Q: The target is a DUF465 domain-containing protein.

Target sequence: MFHEFRDEISVLKASNPHFDKIFEQHNQLDDDIKTAEQQNASDAEINQMKKQKLKLKDEIHAMIMEYKEQQKPKHV

Starting minibinder: SMYQKVRDEFYILMFLFLEFQDHPAAPEQEARELLADFLEHRDNLQRQLRTGNFSRREIRLMRRYLRQTRAAIRALKVAVREKRAARLAAQ

In silico complex, binder last:
Amino acid sequence: MFHEFRDEISVLKASNPHFDKIFEQHNQLDDDIKTAEQQNASDAEINQMKKQKLKLKDEIHAMIMEYKEQQKPKHV
Amino acid sequence: SMYQKVRDEFYILMFLFLEFQDHPAAPEQEARELLADFLEHRDNLQRQLRTGNFSRREIRLMRRYLRQTRAAIRALKVAVREKRAARLAAQ
């Protein structure tokens, strides 16, 4: 699961401003979803926020996987 | 800076915790490992607040991080107990 990626996320946050921005947006959006749920926002609003959170998560995963692939030397 | 390192660690752990919450089939061992990380982070936050030199804004933010870290610890302790009980019931 993501526990294995703790070190990779730390490196990427420090070295890649785009990753750091997306990572911060994902965490802020999750906070906003929790707030909206506590304030009884409509199901439509909450589902839209959850779809956006999923897009950010997929982008984060892709960047982590690309970074891991770059760390593996290839030999012919 | 030490503040930036503590902030970065907090948000990394919160990301992993939120992902854990979205995967209810995650095994007990994942919950235990994440709990251990949060306990270590809590202890570091407390130590830094006690011994470090931070601005008033940084202290306010670190206390917010500590509150959220403690909440995650409570949820993870519950998750560990529930996943353990489910695993033993399935044996």

A: Every structure and every effect on binding here is a computational prediction, not a measurement.

Q: What do F15H and E30Q do to the starting binder?

A: The modelled interface deteriorates sharply. Phe15, on the binder's first helix, originally nestles among target Phe2, Ile9, Phe23, His26 and Ile60, while binder Glu30 touches target Met1. The candidate cannot be placed reliably. Polar histidine may suit that greasy patch poorly, but the two replacements are not separated.

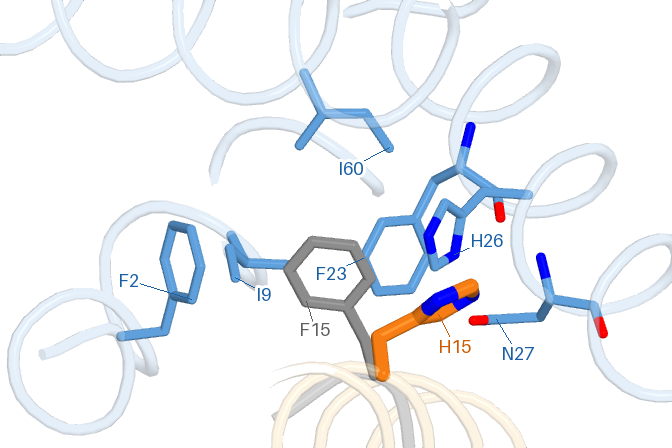
F15H overlaid on the earlier pose, with the old side chain gray, the new one orange, and target residues including Phe2, Ile9 and Phe23 blue. Throughout, dashed lines are the polar contacts of just the one model drawn; the text follows the consensus of the predictions, so the two can differ.

Q: What about E19Q?

A: Predicted binding is about the same, so the start remains the incumbent, the best design so far. Glutamine still rests against target Phe2 and trades the salt bridge to target Lys57 for a hydrogen bond, suggesting the negative charge is dispensable.

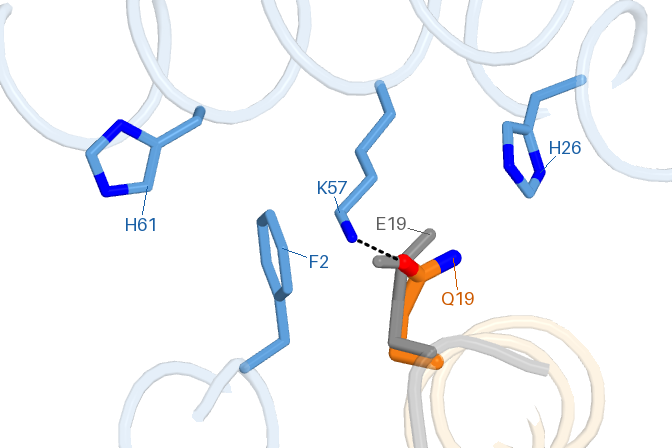
E19Q beside target Phe2, His26, Lys57 and His61.

Q: And Y11H?

A: The modelled interface improves greatly, making this the incumbent. Binder Tyr11 contacts only target Asn27, whereas His11 also lies against target Asp30 and hydrogen-bonds to Asp31. Binder Arg7 gains bonds to target Gln28 and Asp31, and binder Glu19 to target His61, though binder Asp8 loses its salt bridge to target Lys13. Engaging the acidic patch around Asp31 plausibly explains the gain.

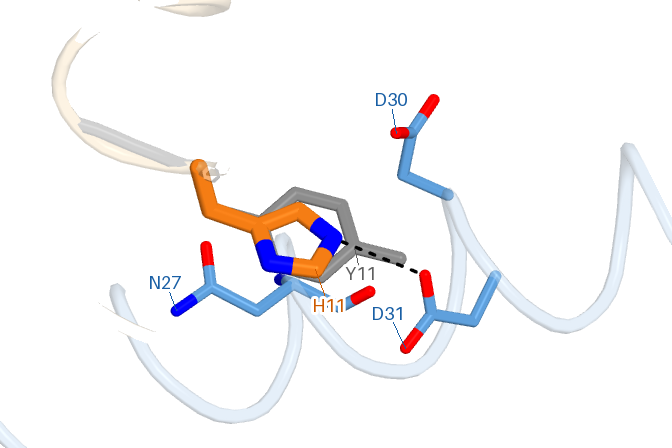
Y11H, with the old binder overlaid on the new pose, near target Asn27, Asp30 and Asp31.

Q: How do R7V, H23D and D37H fare?

A: This is expected to be a much weaker binder. Val7 cannot make arginine's salt bridges to target Glu24 and Asp31, Asp23 loses hold of target Phe2, and His37 merely touches target Arg6 where aspartate paired with its charge. The binder shifts. Lost charge pairing is a likely cause, though no single replacement can be blamed.

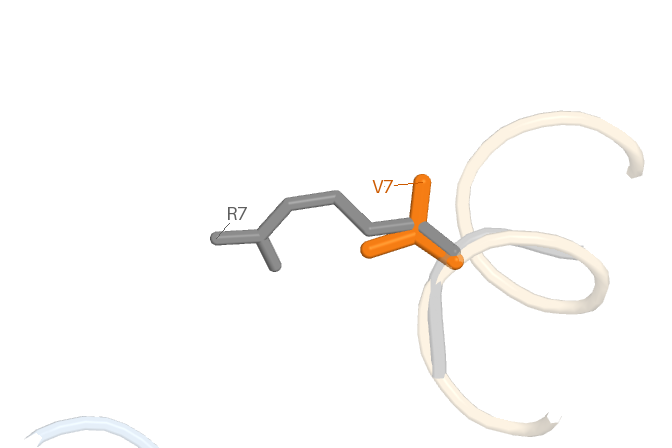
R7V, with the old binder overlaid on the new pose and no target residue near enough to draw.

Q: What happens with I12R and L18R?

A: The modelled interaction gets far weaker, with no dependable placement. In the incumbent, Ile12 sits against target Arg6, Ile9 and Phe23, and Leu18 against target Lys57. Both sites already hold a positive charge, so arginines may be repelled.

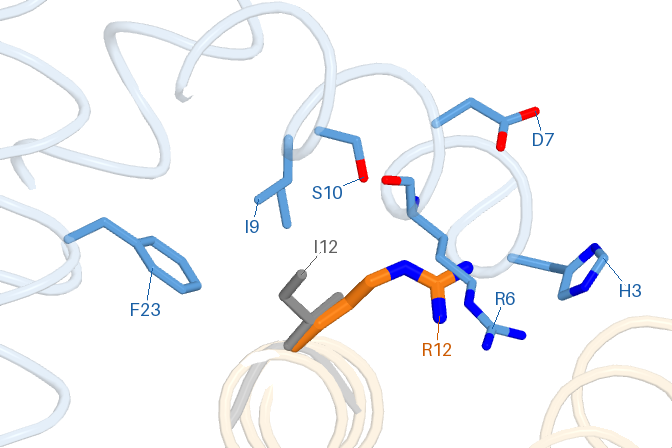
I12R overlaid on the earlier pose, near target Arg6, Ile9 and Phe23.

Q: And Q68E, on the third helix?

A: The modelled interface deteriorates. Glutamate keeps glutamine's contact with target Lys34 and adds a salt bridge, but lies near the negative target Asp30. Binder Glu19 also loses its hydrogen bond to target His61. Repulsion may outweigh the new pairing.

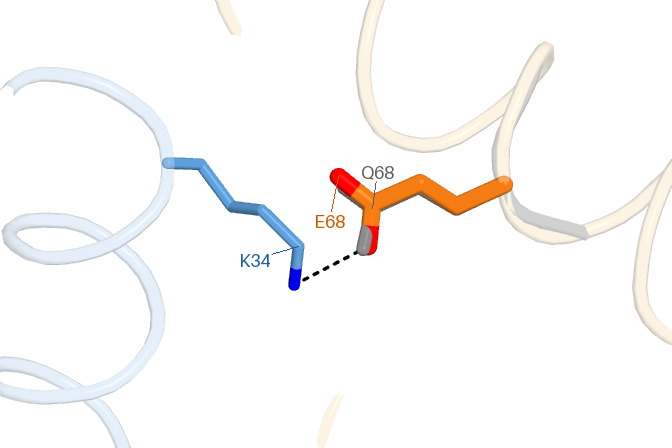
Q68E beside target Lys34.

Q: What comes of E9Q, H11I and E33T?

A: A much weaker binder is expected. Gln9 gives up the salt bridge to target Arg6, while Thr33 keeps the contact with target His3. In a shifted pose, Ile11 leans on target Lys13 and Phe23, and neither it nor binder Arg7 bonds to target Asp31. These polar losses may act together.

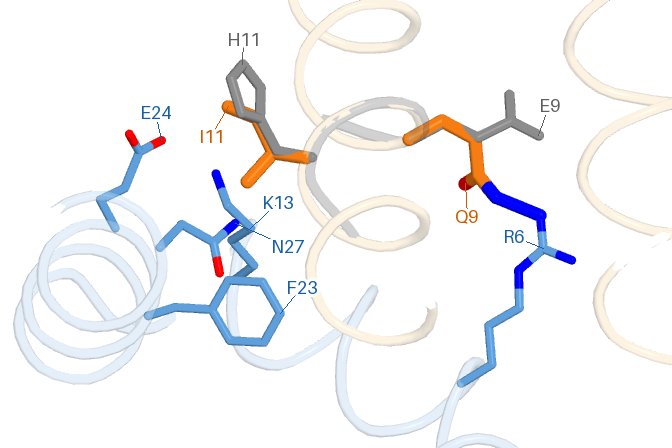
H11I and E9Q, with the old binder overlaid on the new pose, near target Arg6, Lys13, Phe23 and Asn27.

Q: What does L16I do?

A: The modelled interface deteriorates badly. Leucine touches target Phe5 and Arg6, whereas isoleucine meets Phe2, His3 and Arg6. The binder moves, and its Arg7 loses target Gln28 and Asp31. Branching closer to the backbone may fit poorly among this incumbent's particular side chains.

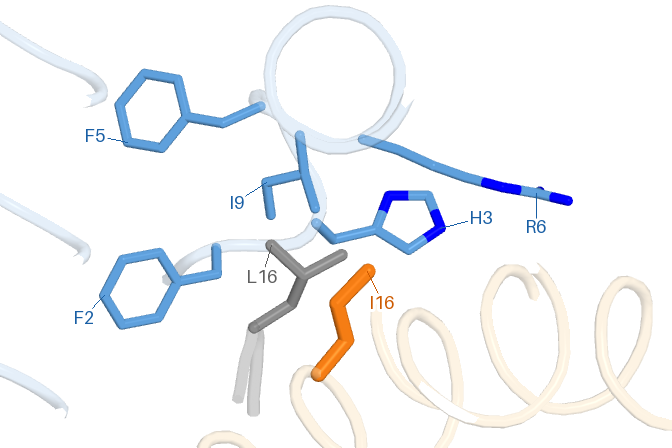
L16I among target Phe2, His3, Phe5, Arg6 and Ile9.

Q: How about I12W, L16W and H23K?

A: The modelled interaction becomes much weaker, and no trustworthy pose emerges. The replaced residues cover target Phe2, Phe5, Arg6, Ile9 and Phe23. Two tryptophans could overcrowd that surface, though the lysine may contribute too.

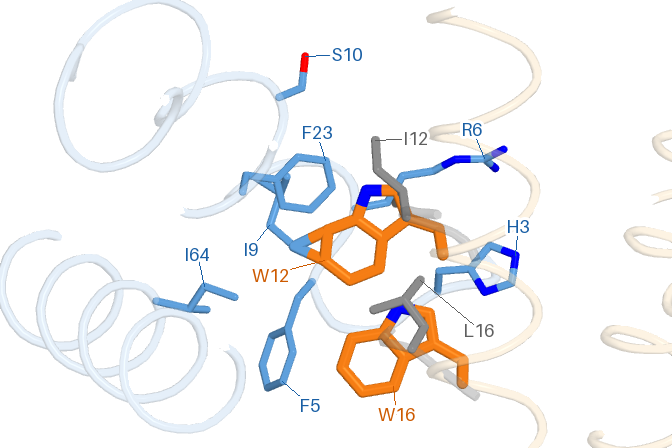
I12W and L16W near target Phe5, Arg6, Ile9 and Phe23.

Q: And E19A?

A: This candidate is expected to bind far more weakly. Alanine still touches target Phe2 but loses the salt bridge to Lys57 and the hydrogen bond to His61. Since glutamine is tolerated in the starting design, reach probably matters more than charge.

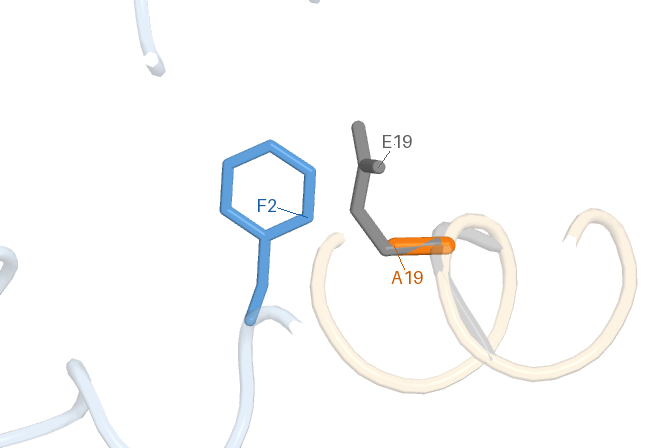
E19A, with the old binder overlaid on the new pose, beside target Phe2.

Q: What is the effect of Y65F?

A: The modelled interface deteriorates severely. Tyr65, on the binder's third helix, touches and hydrogen-bonds to target Asp31. Phenylalanine lacks the hydroxyl and keeps no stable contact, and binder Arg64 and Gln68 lose contacts too. The hydroxyl appears to anchor this helix.

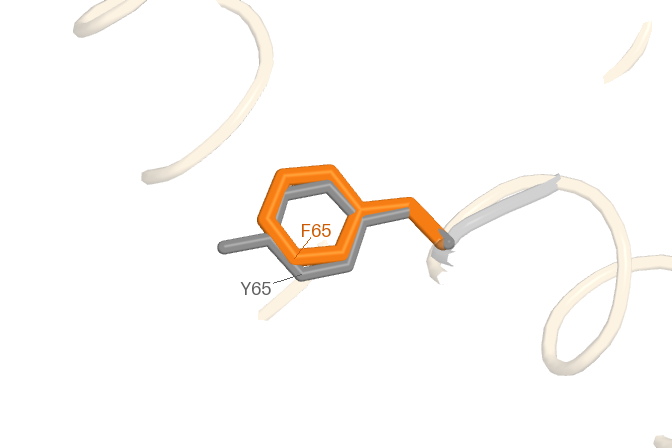
Y65F, with the old binder overlaid on the new pose and no target residue within drawing range.

Q: What about F15Q, F20V and E30V?

A: The modelled interaction gets much weaker, leaving the placement uncertain. In the incumbent, Phe15 contacts target Ile9, Phe23, Lys57, Ile60 and Ile64, Phe20 grazes target Phe2, and Glu30 hydrogen-bonds to the target backbone at Met1 and Phe2. A polar group in the hydrophobic patch and the loss of those bonds could both hurt.

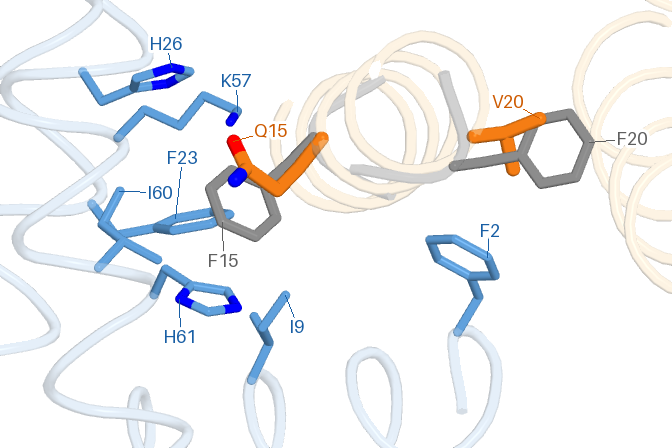
F15Q and F20V near target Phe2, Ile9, Phe23 and Ile60.

Q: How do H11Y and E19L fare?

A: The modelled interface improves, and both replacements enter the incumbent. Leu19 gives up glutamate's polar bonds but lies against target Phe2, Phe5, Lys57 and His61, consistent with reach mattering. The restored Tyr11 now hydrogen-bonds to target Asp31, unlike at the start, so that bond may matter more than which ring supplies it. Neither replacement earns the credit alone.

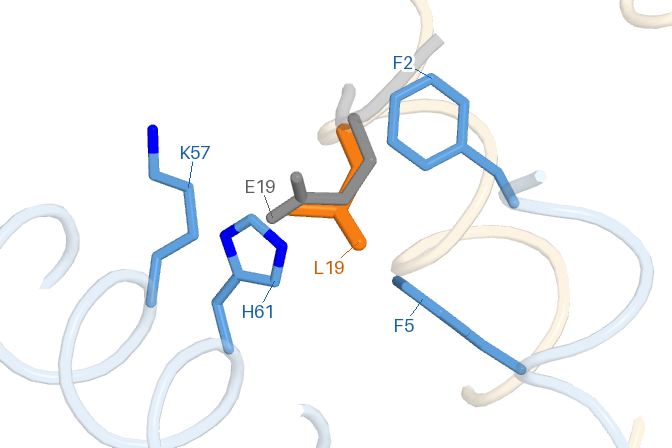
E19L among target Phe2, Phe5, Lys57 and His61.

Q: And F15M, L16I and F20M?

A: This is expected to be a stronger binder, and it becomes the incumbent. Met15 keeps phenylalanine's contacts with target Phe23, His26, Lys57 and Ile60 and adds Ile9. Ile16 retains target Phe2, Phe5 and Arg6, Met20 retains Phe2, and binder Arg7 regains its salt bridge to target Asp31. L16I alone is harmful in the earlier incumbent, so context evidently matters. Flexible methionines may accommodate it, although positions 11 and 19 also differ.

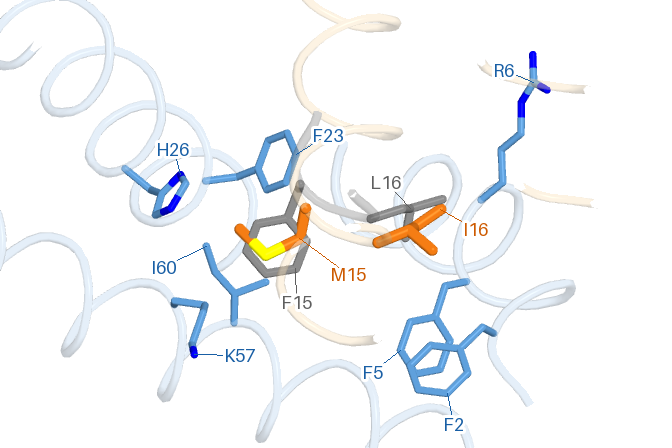
F15M and L16I near target Phe2, Phe5, Arg6, Phe23 and Ile60.

Q: What does E33Y do?

A: The modelled interaction is essentially unchanged, and the incumbent stays. Tyrosine rests against target His3, which glutamate only brushes, but the added contact brings no evident benefit.

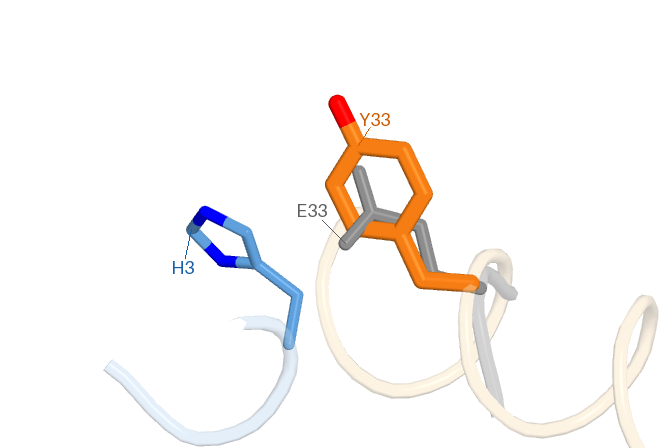
E33Y beside target His3.

Q: What about D8Y, L19N and M20W?

A: The modelled interface deteriorates greatly, with no reliable pose. In the incumbent, Asp8 hardly reaches target Lys13, Leu19 contacts target Phe5, Lys57 and His61, and Met20 touches target Phe2. Polar asparagine may forfeit leucine's packing, or the large rings may crowd the interface. The contacts cannot settle which.

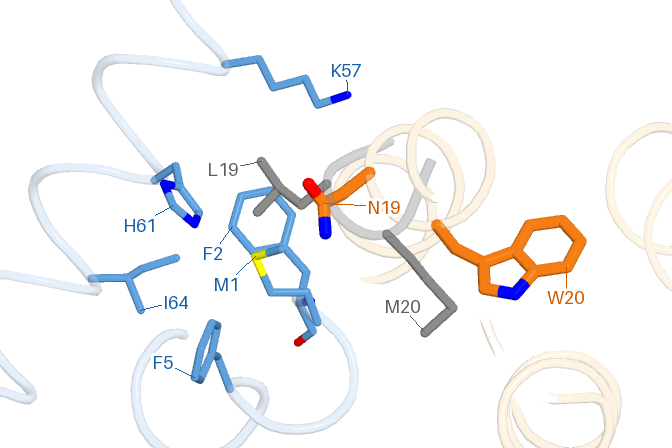
L19N and M20W near target Phe2, Phe5, Lys57 and His61.

Q: Which design is best overall?

A: The incumbent, carrying F15M, L16I, E19L and F20M, with position 11 back at tyrosine. It is expected to be a much stronger binder than the start, and its interface is predicted with confidence.

Final sequence: SMYQKVRDEFYILMMIFLLMQDHPAAPEQEARELLADFLEHRDNLQRQLRTGNFSRREIRLMRRYLRQTRAAIRALKVAVREKRAARLAAQ

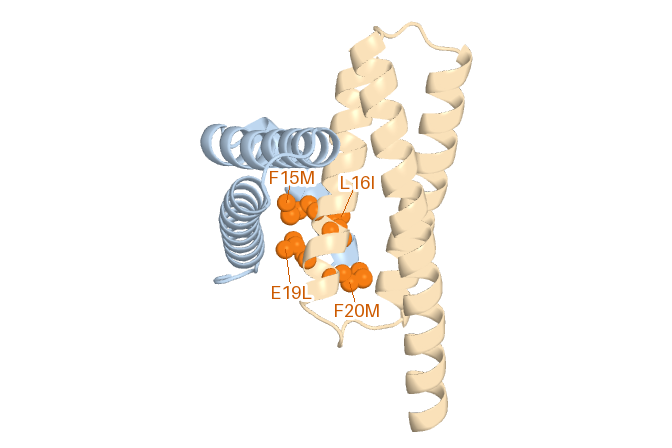
The final complex, with the target pale blue, the binder pale orange, and side chains that differ from the start as orange spheres.

Q: What does this target want from a binder?

A: The predictions favor a hydrophobic face on the binder's first helix, where Ile12, Met15, Ile16, Leu19 and Met20 cover target Phe2, Phe5, Ile9, Phe23 and Ile60. These side chains seem best chosen as a set, with position 19 long enough to reach target Lys57 and His61.

Around that face, they favor polar anchors. Binder Arg7, a hydrogen-bonding ring at 11 and Tyr65 converge on target Asp31. Binder Glu9 and Asp37 pair with target Arg6, and binder Glu30 holds the target's N-terminal backbone.

They disfavor alanine at binder position 19, losing the hydroxyl at 65 and negative charge at 68. Polar residues at 15, arginines at 12 and 18, and tryptophans on the hydrophobic face also look worth avoiding, though that evidence comes only from combined replacements.